# A nanobody against a Thermococcus sigma-70 region 4 domain protein

A phenylalanine on a helix, with a second one a turn away and charged residues around both, marked this site on the RNA polymerase sigma factor 70 region 4 type 2 domain-containing protein from Thermococcus.

Target sequence: MLRLPEGMERVWLMKARGMREVEIADALGISRQAVNKALKDARVKLFEAFFGLAEVFSWEVVRVNAEKGFMVARGKCLDRNVRIYAFYFPGKGIKAFFGGEFPGYVLEHAVEMGITRKPDSDELIKALES

Starting nanobody: QVQLQESGGGLVQAGGSLRLSCAASGTISDDRLEGWYRQAPGKEREFVATIFPSGRTFYADSVKGRFTISRDNAKNTVYLQMNSLKPEDTAVYYCAVFELIPSNPEYWGQGTQVTVSS

Here is the predicted structure of the unmutated complex.
């Protein structure tokens, strides 16, 4: 599973958490152009990783959000539709979850990334599906 | 601001072919994903095909081998060649552009109807 290079990942994460490009550039001591390139490259890599994952498992992509690093997809198990929620975890790559309950670390991640306001599975699903 | 306009939809018999076009107006970054999505009545929008800046493509399993996405940068246009059409391909087809630079929104076309009769 693809992981973002460390420098690119840091820039992507700062942006995802609400920092503006100029603030990221100042914090890291790099140009705005370098920040912009890192963000574009990260988004390309995340799109490729999510579409690639869906292709490998024959999931139907519903949406990909490369800014916040998640995918909503639909799969089948014994002719039953299964909802799939996949997230990019910095340093770890993509992990996928089925159904409507999430471990606490996923809920904490989703709050930190601004995907949802509360560490609550129902609220997270509502945000992912919106 | 980018505006997308789909064309090429219509009524076609099963086994037939259609070519959809999506013309973009306005300035689009070279760093963009272009794609096709579709929505049948009573169903959620689903991914069909995408083409990356590098030219790499991905397809939904239901259309692999039958549909081909391509891009003509000179015409600022993306295409979906649809062969061996089936009644289950009946849907409104939407063109989408995802600019990869920060703060740019996703752009969606108005959609074009494709109807495949048995």
């Amino acid at each position: 599973m693809l992981r973002l290079p460390e420098g690119m990942e840091r820039v992507w994460l700062m942006k995802a958490r609400g920092m503006r490009e100029v603030e990221i550039a100042d914090a890291l001591g790099i140009s705005r152009q370098a920040v912009n390139k890192a963000l574009k490259d990260a988004r390309v890599k995340l799109f490729e990783a999510f579409f690639g994952l869906a292709e490998v498992f024959s999931w139907e992509v519903v949406r990909v959000n490369a800014e916040k690093g998640f995918m909503v997809a639909r799969g089948k198990c014994l002719d039953r539709n299964v909802r799939i929620y996949a997230f990019y975890f910095p340093g770890k790559g993509i992990k996928a979850f089925f159904g409507g309950e999430f471990p606490g670390y996923v809920l904490e991640h989703a709050v930190e990334m601004g995907i949802t306001r509360k560490p609550d599975s129902d609220e997270l699903i509502k945000a992912l599906e919106s | 601001q980018v505006q997308l306009q789909e064309s090429g939809g219509g009524l076609v018999q099963a086994g037939g072919s259609l070519r959809l076009s999506c013309a973009a107006s306005g300035t689009i970054s070279d760093d963009r994903l272009e794609g096709w999505y579709r929505q049948a009545p009573g169903k959620e929008r689903e991914f069909v095909a995408t083409i990356f800046p590098s030219g790499r493509t991905f397809y939904a399993d239901s259309v692999k081998g039958r549909f081909t996405i391509s891009r003509d940068n000179a015409k600022n246009t993306v295409y979906l060649q649809m062969n061996s059409l089936k009644p289950e391909d009946t849907a409104v087809y939407y063109c989408a552009v995802f600019e990869l630079i920060p703060s740019n929104p996703e752009y969606w076309g108005q959609g074009t109807q494709v109807t495949v009769s048995s």

All structures and binding changes were computed, with a model judging predicted interfaces, and none was measured. Numbering runs sequentially along each chain, without an antibody scheme. Substitutions were always in the binder, each variant being made from and compared with the incumbent, the best design so far.

## CDR1, CDR2 and the aromatic patch

D31N, L33G and F52R made the modelled interface deteriorate sharply. In CDR1, position 31 lost its salt bridge to target K40, and glycine gave up leucine's contact with target F47. In CDR2, arginine paired with target E48 and still touched F51 but left F47, and the binder docked differently.

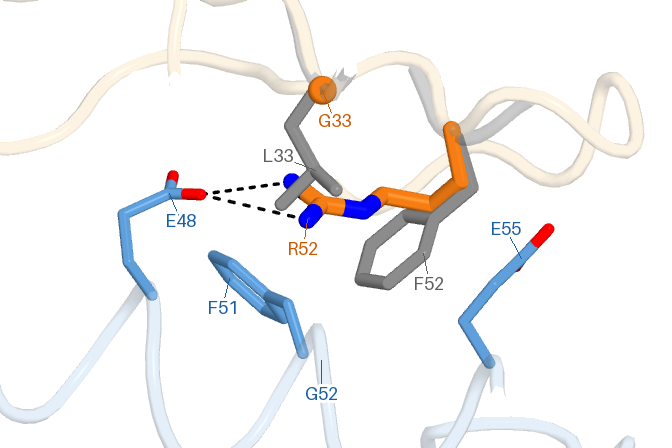
F52R and L33G near target E48 and F51, with the old binder laid onto the new pose (old side chains gray, new orange, target blue). The close-ups each come from a single predicted structure, whose polar contacts are dashed; some don't hold up in repeat predictions, and the text doesn't count them.

F58Y in CDR2 with F98V in CDR3 was predicted to impair binding severely. Tyrosine kept target F51 and G52 but lost E55, while position 98 only grazed target F47 either way. Binder L100 stopped packing against target R43, and N104 reached target E67. These modest shifts did not explain so large a drop.

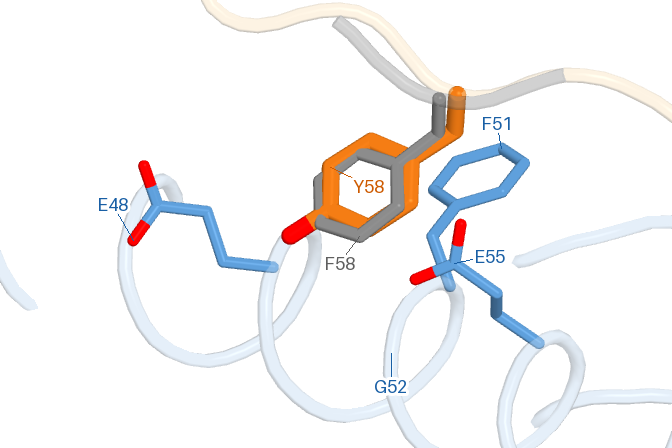
F58Y beside target F51, G52 and E55.

With R56M in CDR2, plus F98L and L100Q in CDR3, predicted affinity was far lower, and no reliable pose emerged. R56 and F98 had been peripheral, but L100 had lain against target R43, V44 and F47, a largely nonpolar surface that probably suited glutamine poorly.

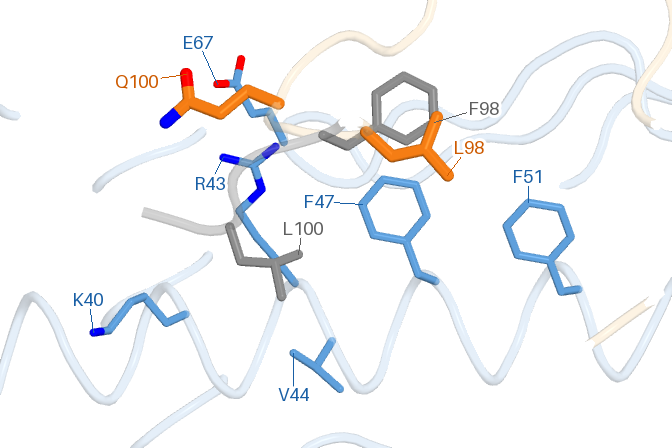
L100Q and F98L near target R43, V44 and F47, laid onto the incumbent's pose.

F52T, F58Y and P102D gave what was expected to be a much weaker binder, with an uncertain placement. Threonine was probably too short to cover target F47, E48 and F51 as F52 had. In CDR3, aspartate put a negative charge where proline had touched target E21 and L39.

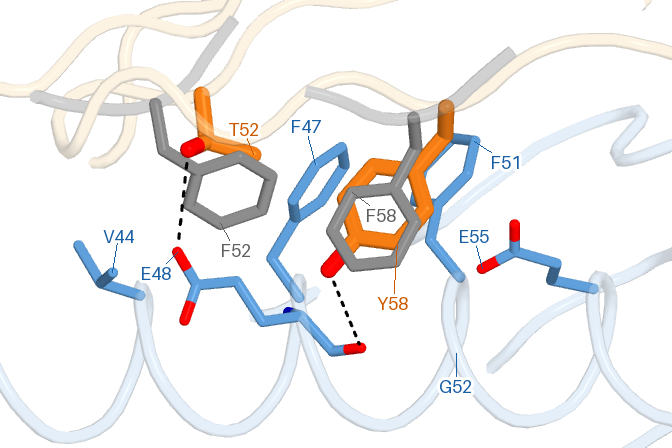
F58Y and F52T near target F47, E48, F51 and E55.

Predicted affinity fell steeply with D31Y, F98S and I101V, and the model could not settle on a pose. Tyrosine could not replace the salt bridge to target K40. I101 in CDR3 had bonded to target R43 through its backbone, which valine could in principle also do.

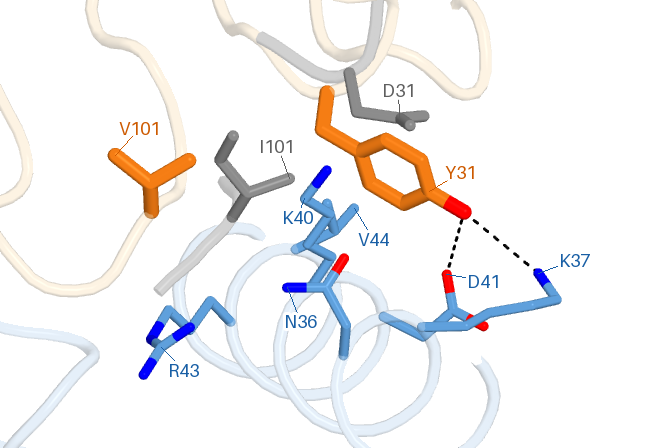
D31Y and I101V near target K40 and R43.

L33I with P105K improved the modelled interface and became the incumbent. Isoleucine still rested on target F47, while CDR3 position 105 made no lasting contact before or after. Binder R56 and F58 gained target E48, and L100's backbone bonded to R43. Binder E46 lost its salt bridge to target R74, binder F47 left V61, and P102 left E21. The benefit may have come from this resettling.

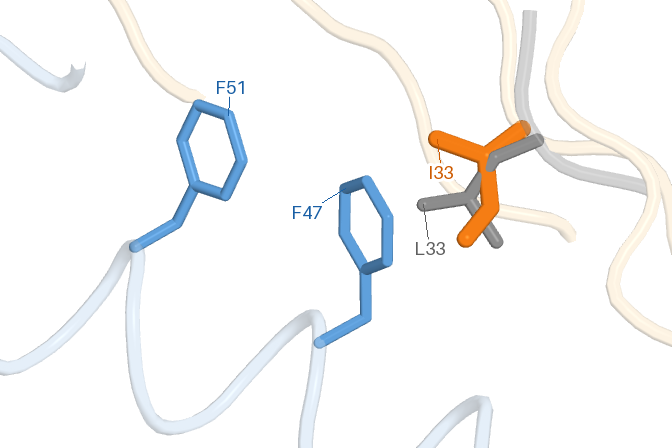
L33I beside target F47 and F51.

## CDR3 and its neighbours

D31W, F98V and N104L were predicted to impair binding greatly, leaving no trustworthy pose. The salt bridge to target K40 was again sacrificed, and valine shortened F98, which by then packed against target F47. N104 had only brushed the target's V64–E67 stretch.

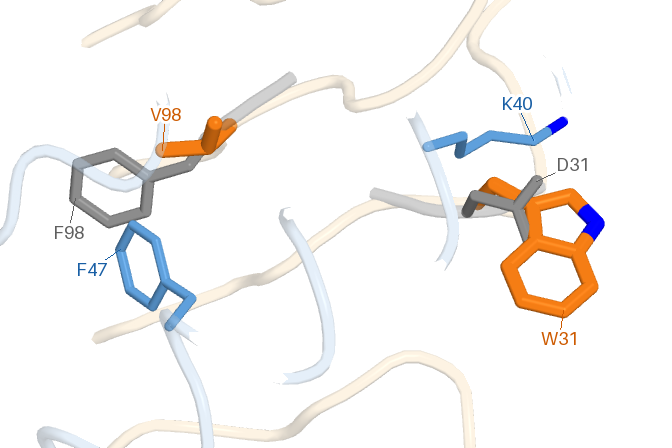
D31W and F98V near target K40 and F47, laid onto the incumbent's pose.

Predicted affinity was higher with I101G and N104Q, and both were carried forward. Glycine gave up the packing that I101 had developed against target L39 and K40, but bonded to R43 through its backbone as L100 stopped doing so. Glutamine hydrogen-bonded to the backbone of target V64 and A66, and its own backbone bonded to E67. Its extra methylene plausibly supplied the reach that asparagine lacked.

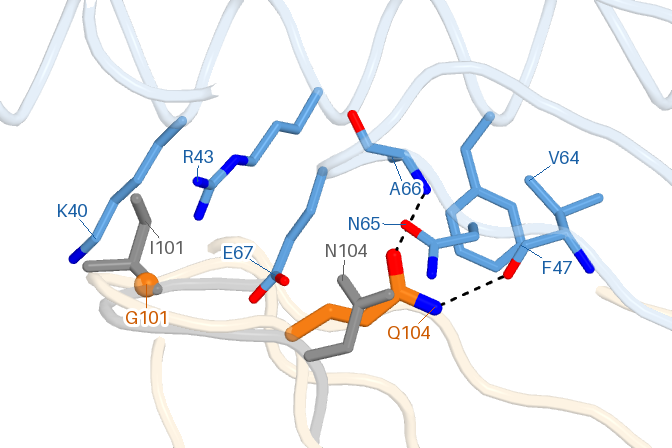
N104Q and I101G near target R43 and V64–E67.

## CDR2 and CDR3 along the target helix

The modelled interface deteriorated badly with F52Y and L100Y, and no dependable pose remained. Both original residues had packed on target F47. Added bulk and hydroxyl groups may have fitted poorly around that ring.

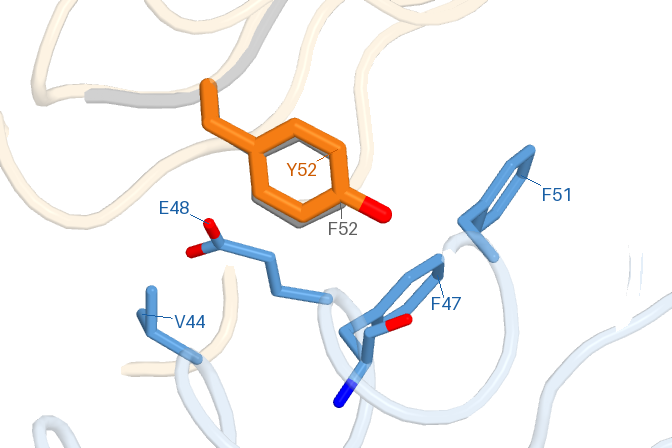
F52Y near target F47, E48 and F51, laid onto the incumbent's pose.

F52L, T57I and G101L yielded an expected stronger binder, the new incumbent. L52 kept target F47 and E48 but released F51, and CDR2 position 57 still had no steady contact. L101 restored nonpolar packing on target L39 and K40, while the backbone bond to R43 returned to L100. Q104 traded packing on target E67 for F47. No single substitution could be credited.

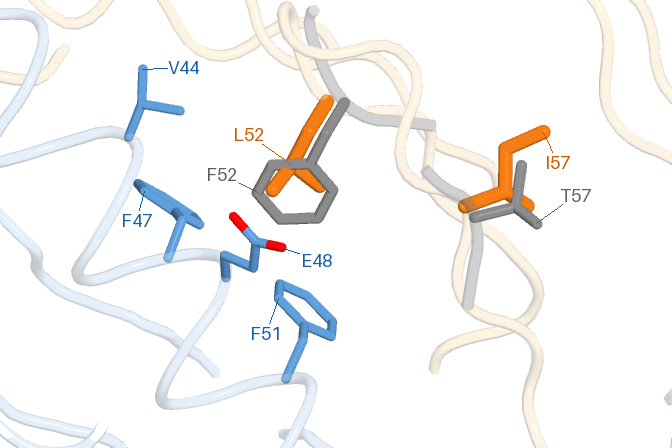
F52L and T57I near target F47, E48 and F51.

T50Y with Q104R lowered predicted affinity drastically, and the docking became uncertain. Tyrosine may have crowded target F51, where the small T50 of CDR2 had sat. Arginine probably could not reproduce glutamine's bonds to the target backbone, despite the acidic E67 nearby.

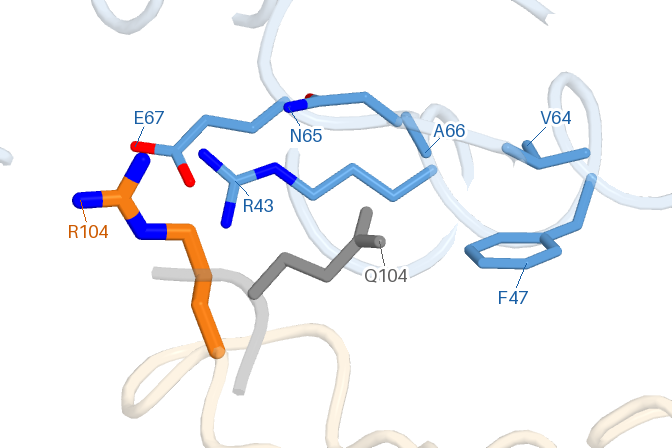
Q104R near target F47 and V64–E67, laid onto the incumbent's pose.

T50D, L101G and S103K were expected to make a far weaker binder, and no convincing pose was found. Aspartate put charge against target F51, and lysine in CDR3 might have been repelled by target R43. Glycine removed the packing on target L39 and K40, though an earlier incumbent had tolerated it.

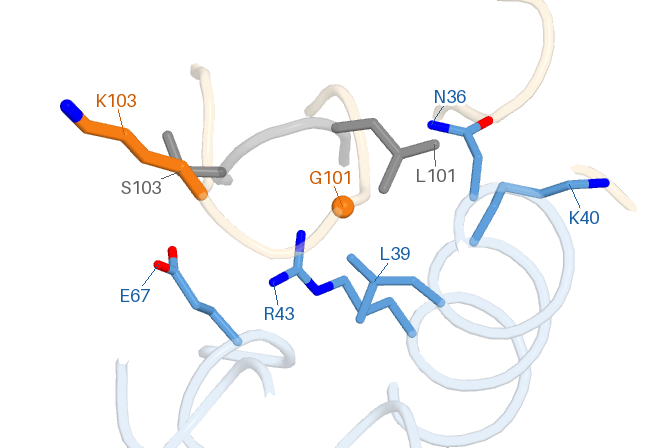
L101G and S103K near target L39, K40 and R43, laid onto the incumbent's pose.

L52R with S103T caused a large predicted loss of binding, without a credible pose. S103 had only skimmed target R43 and E67, so the likelier cause was a charged side chain replacing leucine against target F47.

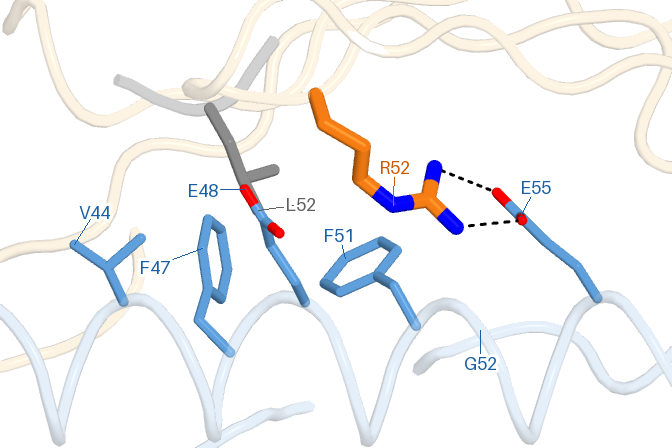
L52R near target F47, E48 and F51.

P53S with S103M left predicted affinity essentially unchanged, and the incumbent stayed. Serine loosened the CDR2 contact with target V44, and binder F98 came off target F47. Methionine only skimmed target R43 and E67, as serine had, suggesting some tolerance at this edge.

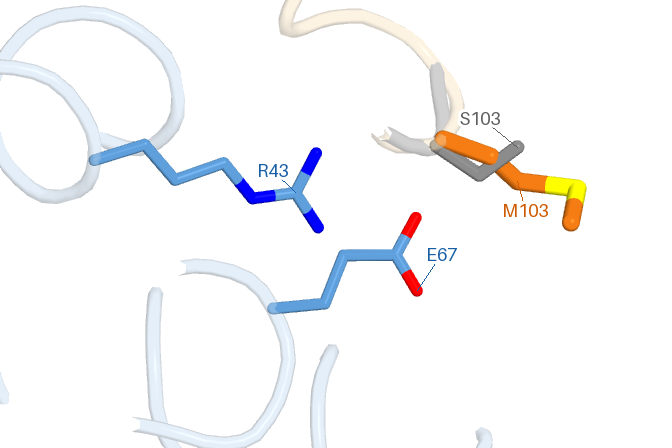
S103M beside target R43 and E67.

L101Y and Q104D made the modelled interface much worse. Tyrosine exchanged packing on target L39 and K40 for hydrogen bonds to E21 and N36. Aspartate lost glutamine's hydrogen bonds and sat close to target E67, which probably repelled it. Binder L52 also left target F47, and P102 lost a backbone bond to R43.

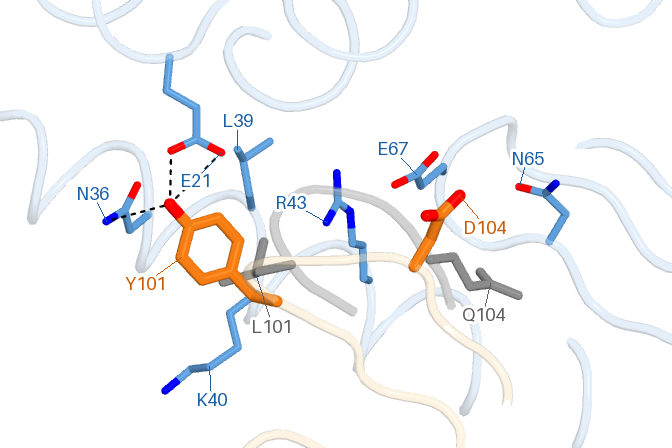
Q104D and L101Y near target E21, N36 and E67.

L52R, L101T and S103N were predicted to impair binding heavily. The pose shifted, with arginine leaving target F47 and pairing with E55, while positions 101 and 103 held no steady contact. Despite new packing elsewhere, binder D31 lost its salt bridge to target K40, and binder E44 lost its bridge to R83.

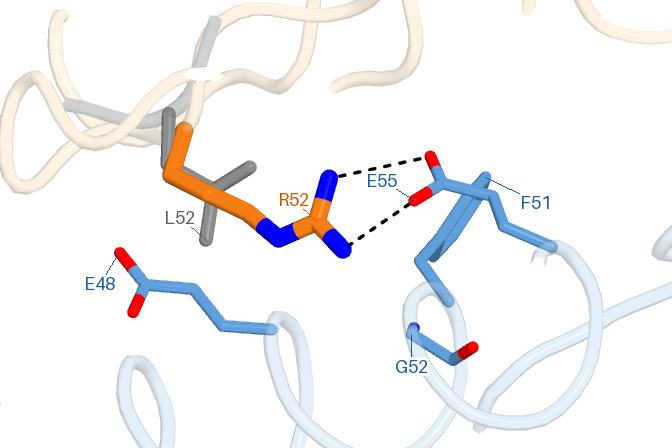
L52R near target E48 and E55, with the old binder laid onto the new pose.

## What the target wanted

The best design carried L33I, F52L, T57I, I101L, N104Q and P105K. Its modelled interface was confident, and its predicted affinity was far higher than the starting design's.

Final nanobody: QVQLQESGGGLVQAGGSLRLSCAASGTISDDRIEGWYRQAPGKEREFVATILPSGRIFYADSVKGRFTISRDNAKNTVYLQMNSLKPEDTAVYYCAVFELLPSQKEYWGQGTQVTVSS

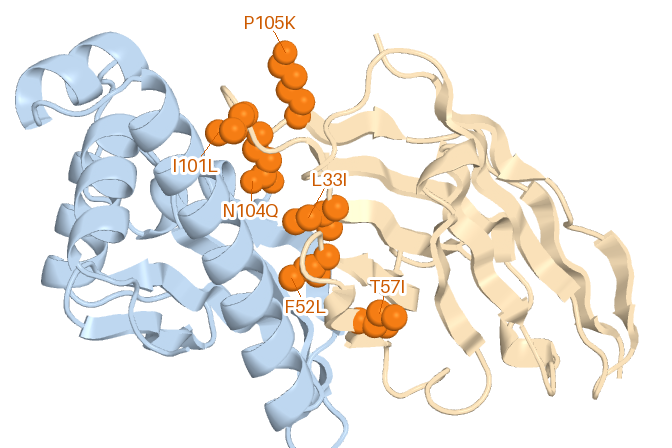
The final complex, with the target pale blue, the binder pale orange and the changed side chains as orange spheres.

The predictions favored nonpolar cover for target F47 from binder I33, L52, F98 and L100, and for target F51 from a small T50, F58 and framework F47. In CDR3, they favored leucine at 101 against target L39 and K40, backbone bonds to R43, and a neutral glutamine at 104 reaching the V64–E67 backbone.

Complementary charges ringed that core: binder D31 with target K40, framework E44 with R74 and R83, R56 with E48, and framework K64 with E55.

The predictions argued against replacing D31, F98 or L100, against charge or bulk at 50, against arginine, threonine or tyrosine at 52, against tyrosine at 58, and against charge at 104. New salt bridges from R52 did not rescue variants that lost its contact with target F47. Because substitutions always came in groups, these preferences remained inferences.